Side-chain edits in a minibinder against ArsN2

The target was ArsN2, an arsenic resistance N-acetyltransferase from Burkholderia. All structures and binding effects described here were computed; none were measured.

Target sequence: MNQIRIGDLGDCDGIVSLLAHYSLPVADLVPEPPAGLRFFIAEDTTEQRLMGCIGLQQFDQLGLVRSFAVSPDCRNQGVGIRLLDELYRHARLVSIRHLYLLTTTATAYLSGLGYQIISRDAVPSAIQHSAEFSSLCPASAVAMTRSLRASGLAPA

Starting design, a 77-residue minibinder: SERLLKKIEYRDENGNLIKIFVFLEPQPDGKVGVFVYMIDPNGEIWFVTFYGVPKSKVDEVIEYALEILERIRRRNQ

Predicted starting complex, target first:
């Protein structure tokens, strides 16, 4: 059975290993992630095996999407889409209104999901000064943005 | 489309307030999504979600989700 959950400190080593497998940035995740960065993980509940992850770093009402990886063994099982759906759900719950990301290879795919290309200079300064935007990702990566409507917890 | 099924509040051994909310979401083929949220004493939100759950398995899945959230809570104390 597969599940999605928010990761905690006990998940950090597995996340770093998965990202490093894809040569994705890990330098700012050790010894612990920067403030406001939370990971969402997909795992096989039977073996507690990490199937994928995605990161969301919150800057007030702005969100930086980063560190999106699916294990090679788990491709084509809908893991990536489920991680994105849970990220969007959580972002709305915590009052994020705008998402930003950098991509080199997924521009067309993300455009189909409602993201729009944005000049790096038009990205809010808090996001521009993040490690992801300022130093970790290649200069050739394209910035994209998406708006979200606010959502609260529906606890009753 | 999500519906609140259950709300659980309790205090742990140290007196910290823990809130848990369980939602169900209808899904294709008569199955449900099970969404279990925990608000920890610092106000942080944790969750475990399961997709495509047969209605006959909902209680079993909720128990499992609670075990996962309890493990997370203990690791982050």
């Amino acid at each position: 059975m597969n599940q999605i959950r928010i990761g905690d400190l006990g998940d950090c080593d597995g996340i770093v290993s998965l990202l490093a497998h894809y040569s994705l940035p890990v330098a700012d995740l050790v010894p612990e992630p920067p403030a406001g960065l939370r990971f969402f993980i997909a795992e096989d509940t039977t073996e507690q095996r990490l199937m994928g992850c995605i990161g969301l770093q919150q800057f007030d009402q702005l969100g930086l999407v980063r560190s999106f990886a699916v294990s090679p063994d788990c491709r084509n099982q809908g893991v990536g889409i489920r991680l994105l759906d849970e990220l969007y759900r959580h972002a709305r719950l915590v009052s994020i209104r705008h998402l930003y990301l950098l991509t080199t290879t997924a521009t067309a795919y993300l455009s189909g999901l409602g993201y729009q290309i944005i000049s790096r200079d038009a990205v809010p300064s808090a996001i521009q000064h993040s490690a992801e935007f300022s130093s970790l990702c290649p200069a050739s990566a394209v910035a994209m943005t998406r708006s979200l409507r606010a959502s609260g917890l529906a606890p009753a | 489309s999500e519906r609140l099924l259950k709300k659980i509040e309790y205090r742990d051994e140290n007196g910290n307030l823990i809130k848990i909310f369980v939602f169900l979401e209808p899904q294709p083929d008569g199955k449900v999504g099970v969404f279990v949220y925990m608000i920890d004493p610092n106000g942080e939100i944790w969750f475990v979600t399961f997709y495509g759950v047969p209605k006959s398995k909902v209680d079993e899945v909720i128990e499992y989700a609670l075990e996962i959230l309890e493990r997370i809570r203990r690791r982050n104390q």

The binder's fourth strand ran along the target's N-terminal strand, with binder F47 and T49 making backbone hydrogen bonds to target I6 and I4. Binder F35 and Y37 rested against target helix residues R89 and L93, while the binder's own helix reached the target loop at D8. Each variant was built from, and compared with, the best design so far, called the working design. Below, residues belong to the binder unless marked as the target's.

1. Computationally, the binder carrying F35R bound far more favorably than the starting design. On the third strand, phenylalanine had simply leaned on target R89. Arginine kept that contact, despite the like charge, and added a salt bridge to target E86, which probably explained the gain. F35R was carried forward.

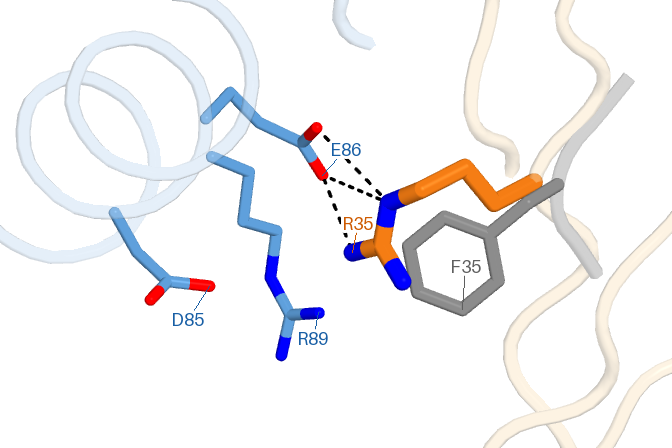
F35R, with the old side chain in gray, the new one in orange, and target D85, E86 and R89 in blue. In every panel, a dashed line is a polar contact in that particular model; only those that persist from model to model count as bonds in the text.

2. Predicted affinity after T49E fell sharply. Threonine had hydrogen-bonded to target E86, whereas glutamate put a negative charge beside it. A new salt bridge to target R89 apparently could not offset that repulsion, and Y51 also lost its backbone bond to target N2. The edit was dropped.

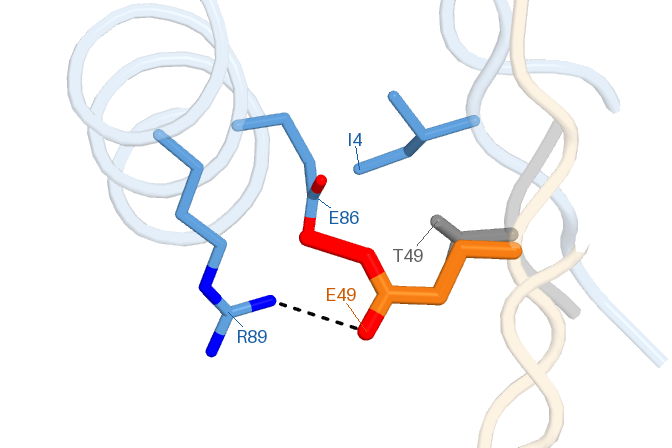
T49E beside target I4, E86 and R89.

3. With E25D+Y37W, the binder was predicted to underperform the working design badly. On the second strand, D25 turned a glancing contact with target R89 into a salt bridge, while W37 kept target L93 and reached target P155. These gains did not explain the result, though W46 and Y51 lost some packing elsewhere. Neither edit was kept.

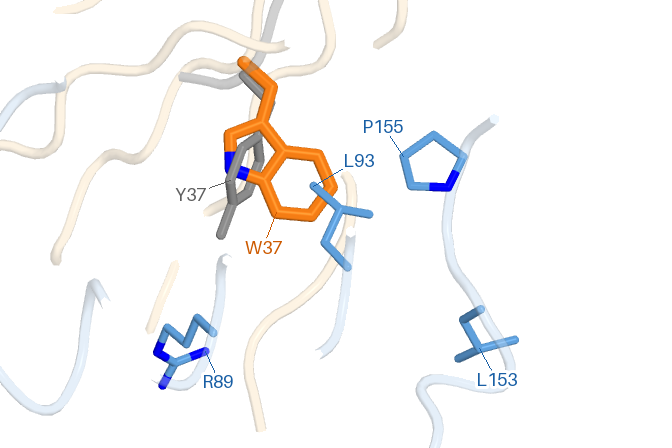
Y37W among target R89, L93, L153 and P155.

4. Carrying W46E+V48Q, the binder was expected to be weaker than the working design. Q48 traded packing against target Q3 and R5 for a hydrogen bond to the former. E46 only grazed target I6, where tryptophan had covered target I6 and R38. Neighboring I45 and F47 lost their backbone bonds to the target, suggesting a loosened fourth strand, and the pair was set aside.

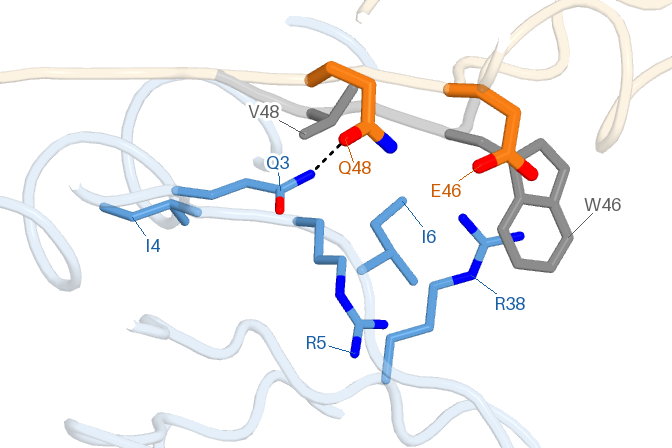
W46E+V48Q with target Q3, R5, I6 and R38.

5. The R35K+V48Y variant, modelled on the target, seemed a much weaker binder. Lysine preserved the salt bridge to target E86 but no longer lay against target R89, while Y48 touched the same residues as valine. Lost arginine packing or tyrosine's bulk could have been responsible. The working design stood.

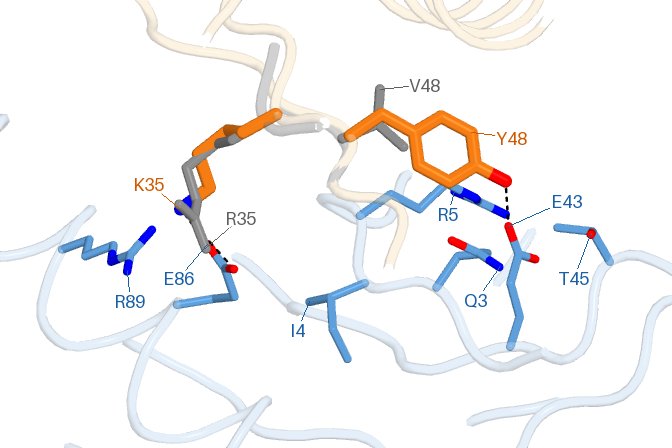
R35K+V48Y with target Q3, R5, E86 and R89.

6. Computationally, Y51T+I72L bound far less favorably than the working design. On the fourth strand, Y51 had contacted target Q3, I4 and R82 and hydrogen-bonded to target N2 and E86; threonine scarcely reached target R82. In the helix, L72 still met target D8, so the missing tyrosine was the likelier cause. Both edits were discarded.

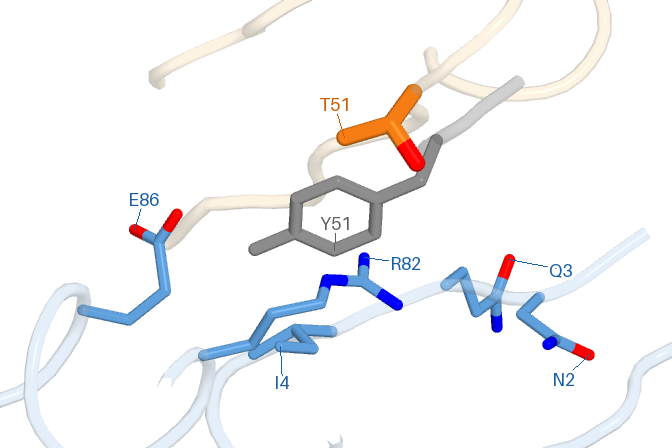
Y51T with target N2, Q3, I4, R82 and E86.

7. Predicted affinity after F47D was greatly reduced. Phenylalanine had nestled among target I4, R5, I6, F40 and E86. The variant could not be placed reliably, so its contacts were unknown, but a charge would plausibly suit this largely nonpolar pocket poorly. F47 stayed.

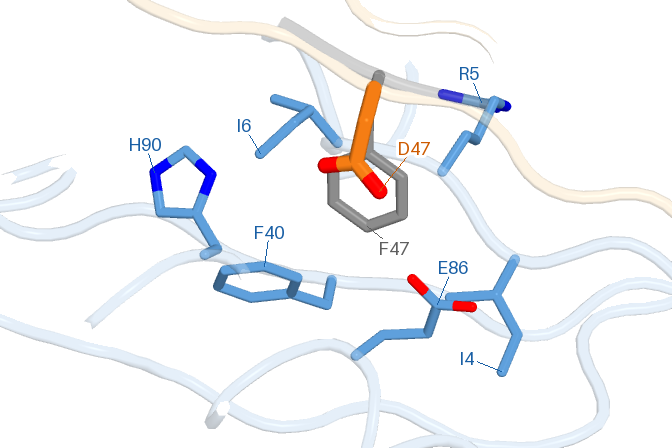
F47D laid onto the earlier design's pose, with target I4, I6, F40 and E86.

8. With I72R, the binder underperformed the working design in the prediction. Isoleucine had rested on target D8. Arginine formed a salt bridge there but also pressed against target R5, and repulsion may have outweighed the new pairing. The edit was not retained.

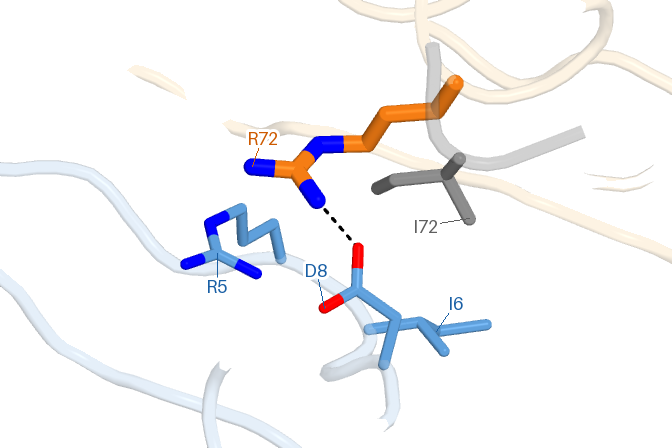
I72R near target R5, I6 and D8.

9. Carrying E44K+W46Y, the binder was expected to be stronger than the working design. On the fourth strand, E44 had by now only brushed target R38, whereas lysine lay against it despite their like charges. Y46 kept target I6 but released target R38, and I72 gained contact with target I6. Better local packing may have helped, though neither edit was tested alone. Both were carried forward.

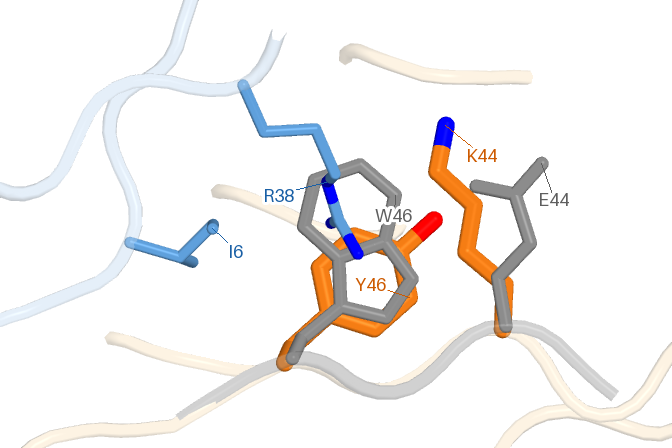
E44K+W46Y beside target I6 and R38.

10. The modelled F23W+Y51R variant seemed a weaker binder. On the second strand, W23 added a hydrogen bond to the backbone of target L153 and spread onto target A154 and P155. R51, however, gave up tyrosine's hydrogen bonds and retained only target R82, a like charge. Those losses probably dominated, and neither edit was adopted.

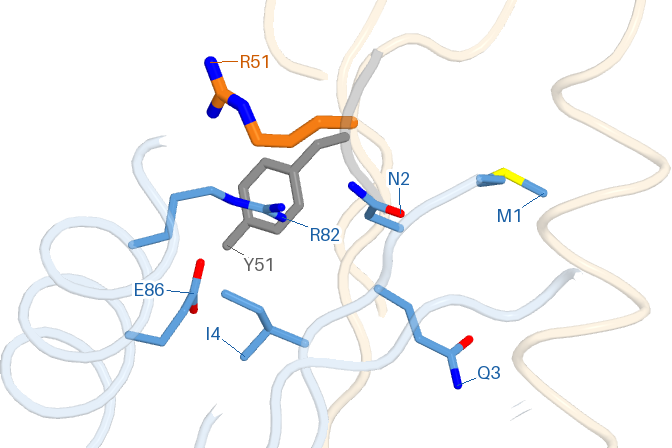
Y51R with target M1, N2, Q3, I4, R82 and E86.

11. Computationally, I45A+F47Y bound far less favorably than the working design. I45 had touched target H90 and L93, near the F47 pocket. No dependable pose emerged, leaving it a guess whether alanine was too short or tyrosine's hydroxyl unwelcome. The pair was dropped.

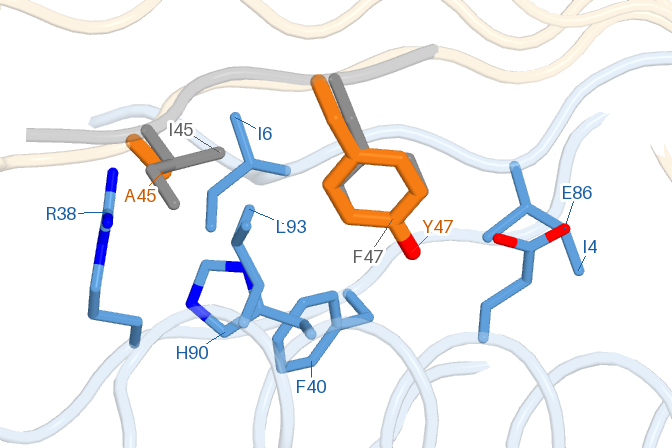
I45A+F47Y with target I6, R38, F40, H90 and L93.

12. Predicted affinity after F47Y+Y51F dropped steeply. Both backbone bonds survived, but Y47 lost touch with target I4, and F51 lacked the hydroxyl that had bonded to target E86. Either change could have been costly, and the working design was unchanged.

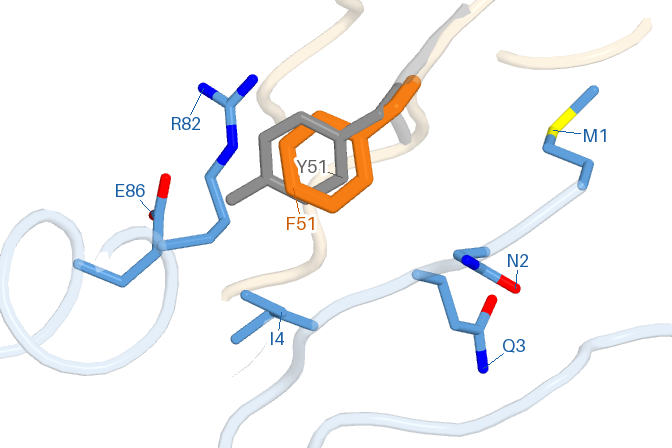
Y51F near target N2, Q3, I4, R82 and E86.

13. With F47I, the binder was predicted to fall far short of the working design. Isoleucine held the backbone bond to target I6, but its packing shrank to target F40 alone. Hydrophobicity seemed insufficient without the ring's reach and shape, so F47 remained.

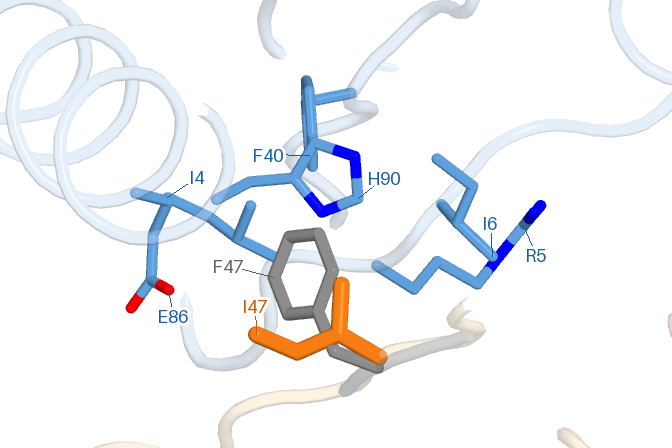
F47I among target I4, R5, I6, F40 and E86.

14. Carrying F21Y, the binder was expected to bind about as well as the working design. Either ring on the second strand rested against target L153, and the hydroxyl found no evident partner. The edit was not taken up.

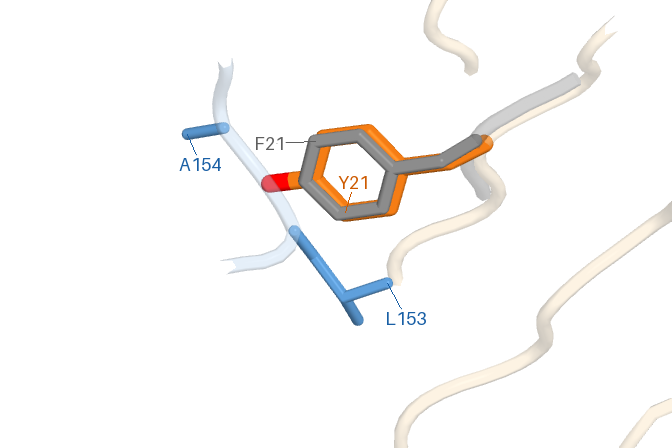
F21Y beside target L153 and A154.

15. The R35N+F50W variant appeared much weaker in the modelled complex. Asparagine hydrogen-bonded to target R89 but forfeited the salt bridge to target E86. On the fourth strand, W50 added target M1 and T45 to its contact with target Q3. The lost bridge was a plausible cause, though not isolated, and both edits were left behind.

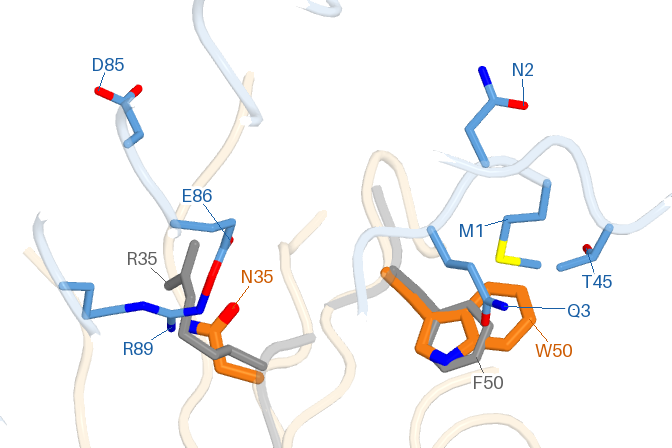
R35N+F50W with target M1, Q3, T45, E86 and R89.

16. Computationally, F47E+Y51D bound far less favorably than the working design. Acids replaced two well-packed rings that had both contacted target E86. Lost packing and repulsion were likely reasons, but there was no trustworthy pose to inspect. Neither edit was kept.

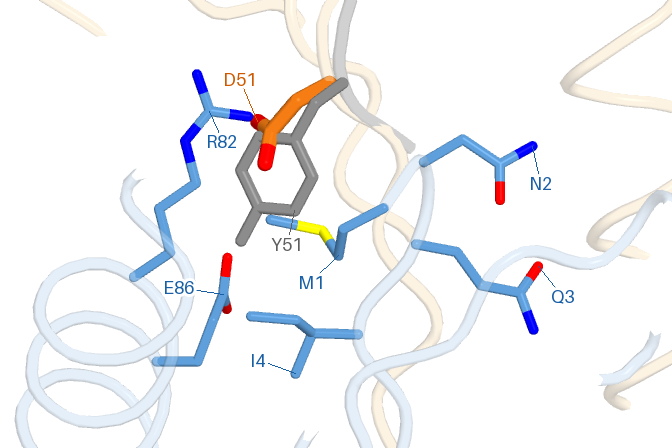
Y51D laid onto the earlier design's pose, with target N2, I4, R82 and E86.

17. Predicted affinity after F21Y+Y64K improved. Y21 again lay against target L153. In the helix, Y64 had skimmed target Q3 and T45, whereas lysine made no lasting target contact. Since F21Y alone had changed little, Y64K probably made the difference, alone or in combination. Its own contacts did not explain why, although Y51 gained packing on target N2, and R75 on target D8. Both edits were kept.

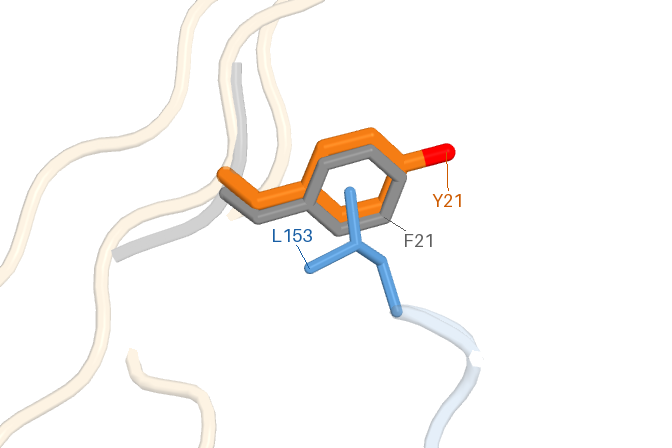
F21Y against target L153.

The best design overall carried F21Y+F35R+E44K+W46Y+Y64K. It was predicted to bind far better than the start, with a confidently modelled interface.

Final sequence: SERLLKKIEYRDENGNLIKIYVFLEPQPDGKVGVRVYMIDPNGKIYFVTFYGVPKSKVDEVIEKALEILERIRRRNQ

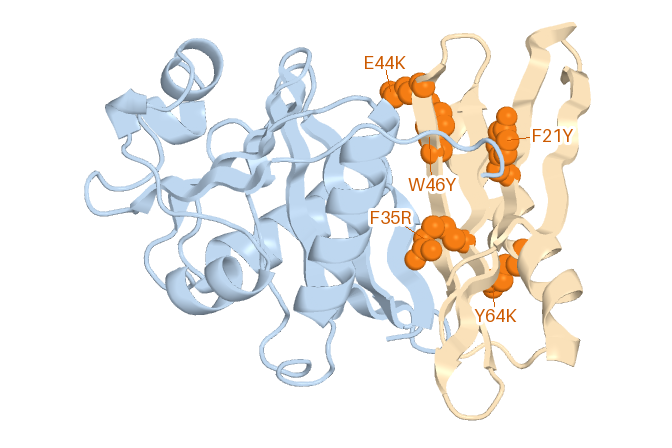
The final complex, with the target pale blue, the binder pale orange, and side chains that differ from the start as orange spheres.

For this target, the predictions favored a fourth strand paired with the target's N-terminal strand and anchored by two rings: phenylalanine at 47, among target I4, I6 and F40, and tyrosine at 51, packed against target I4 and R82. They also favored giving target E86 polar partners, namely arginine at 35 and the hydroxyls of T49 and Y51. On less direct evidence from paired edits, they preferred nonpolar side chains at 45 and 48, lysine at 44 together with tyrosine at 46, and lysine at 64, while either phenylalanine or tyrosine served at 21. They disfavored acids near target E86, removal of either anchoring ring, and arginine at 72 beside target R5. Extra contacts at the rim brought no predicted gain in variants that also gave up central ones.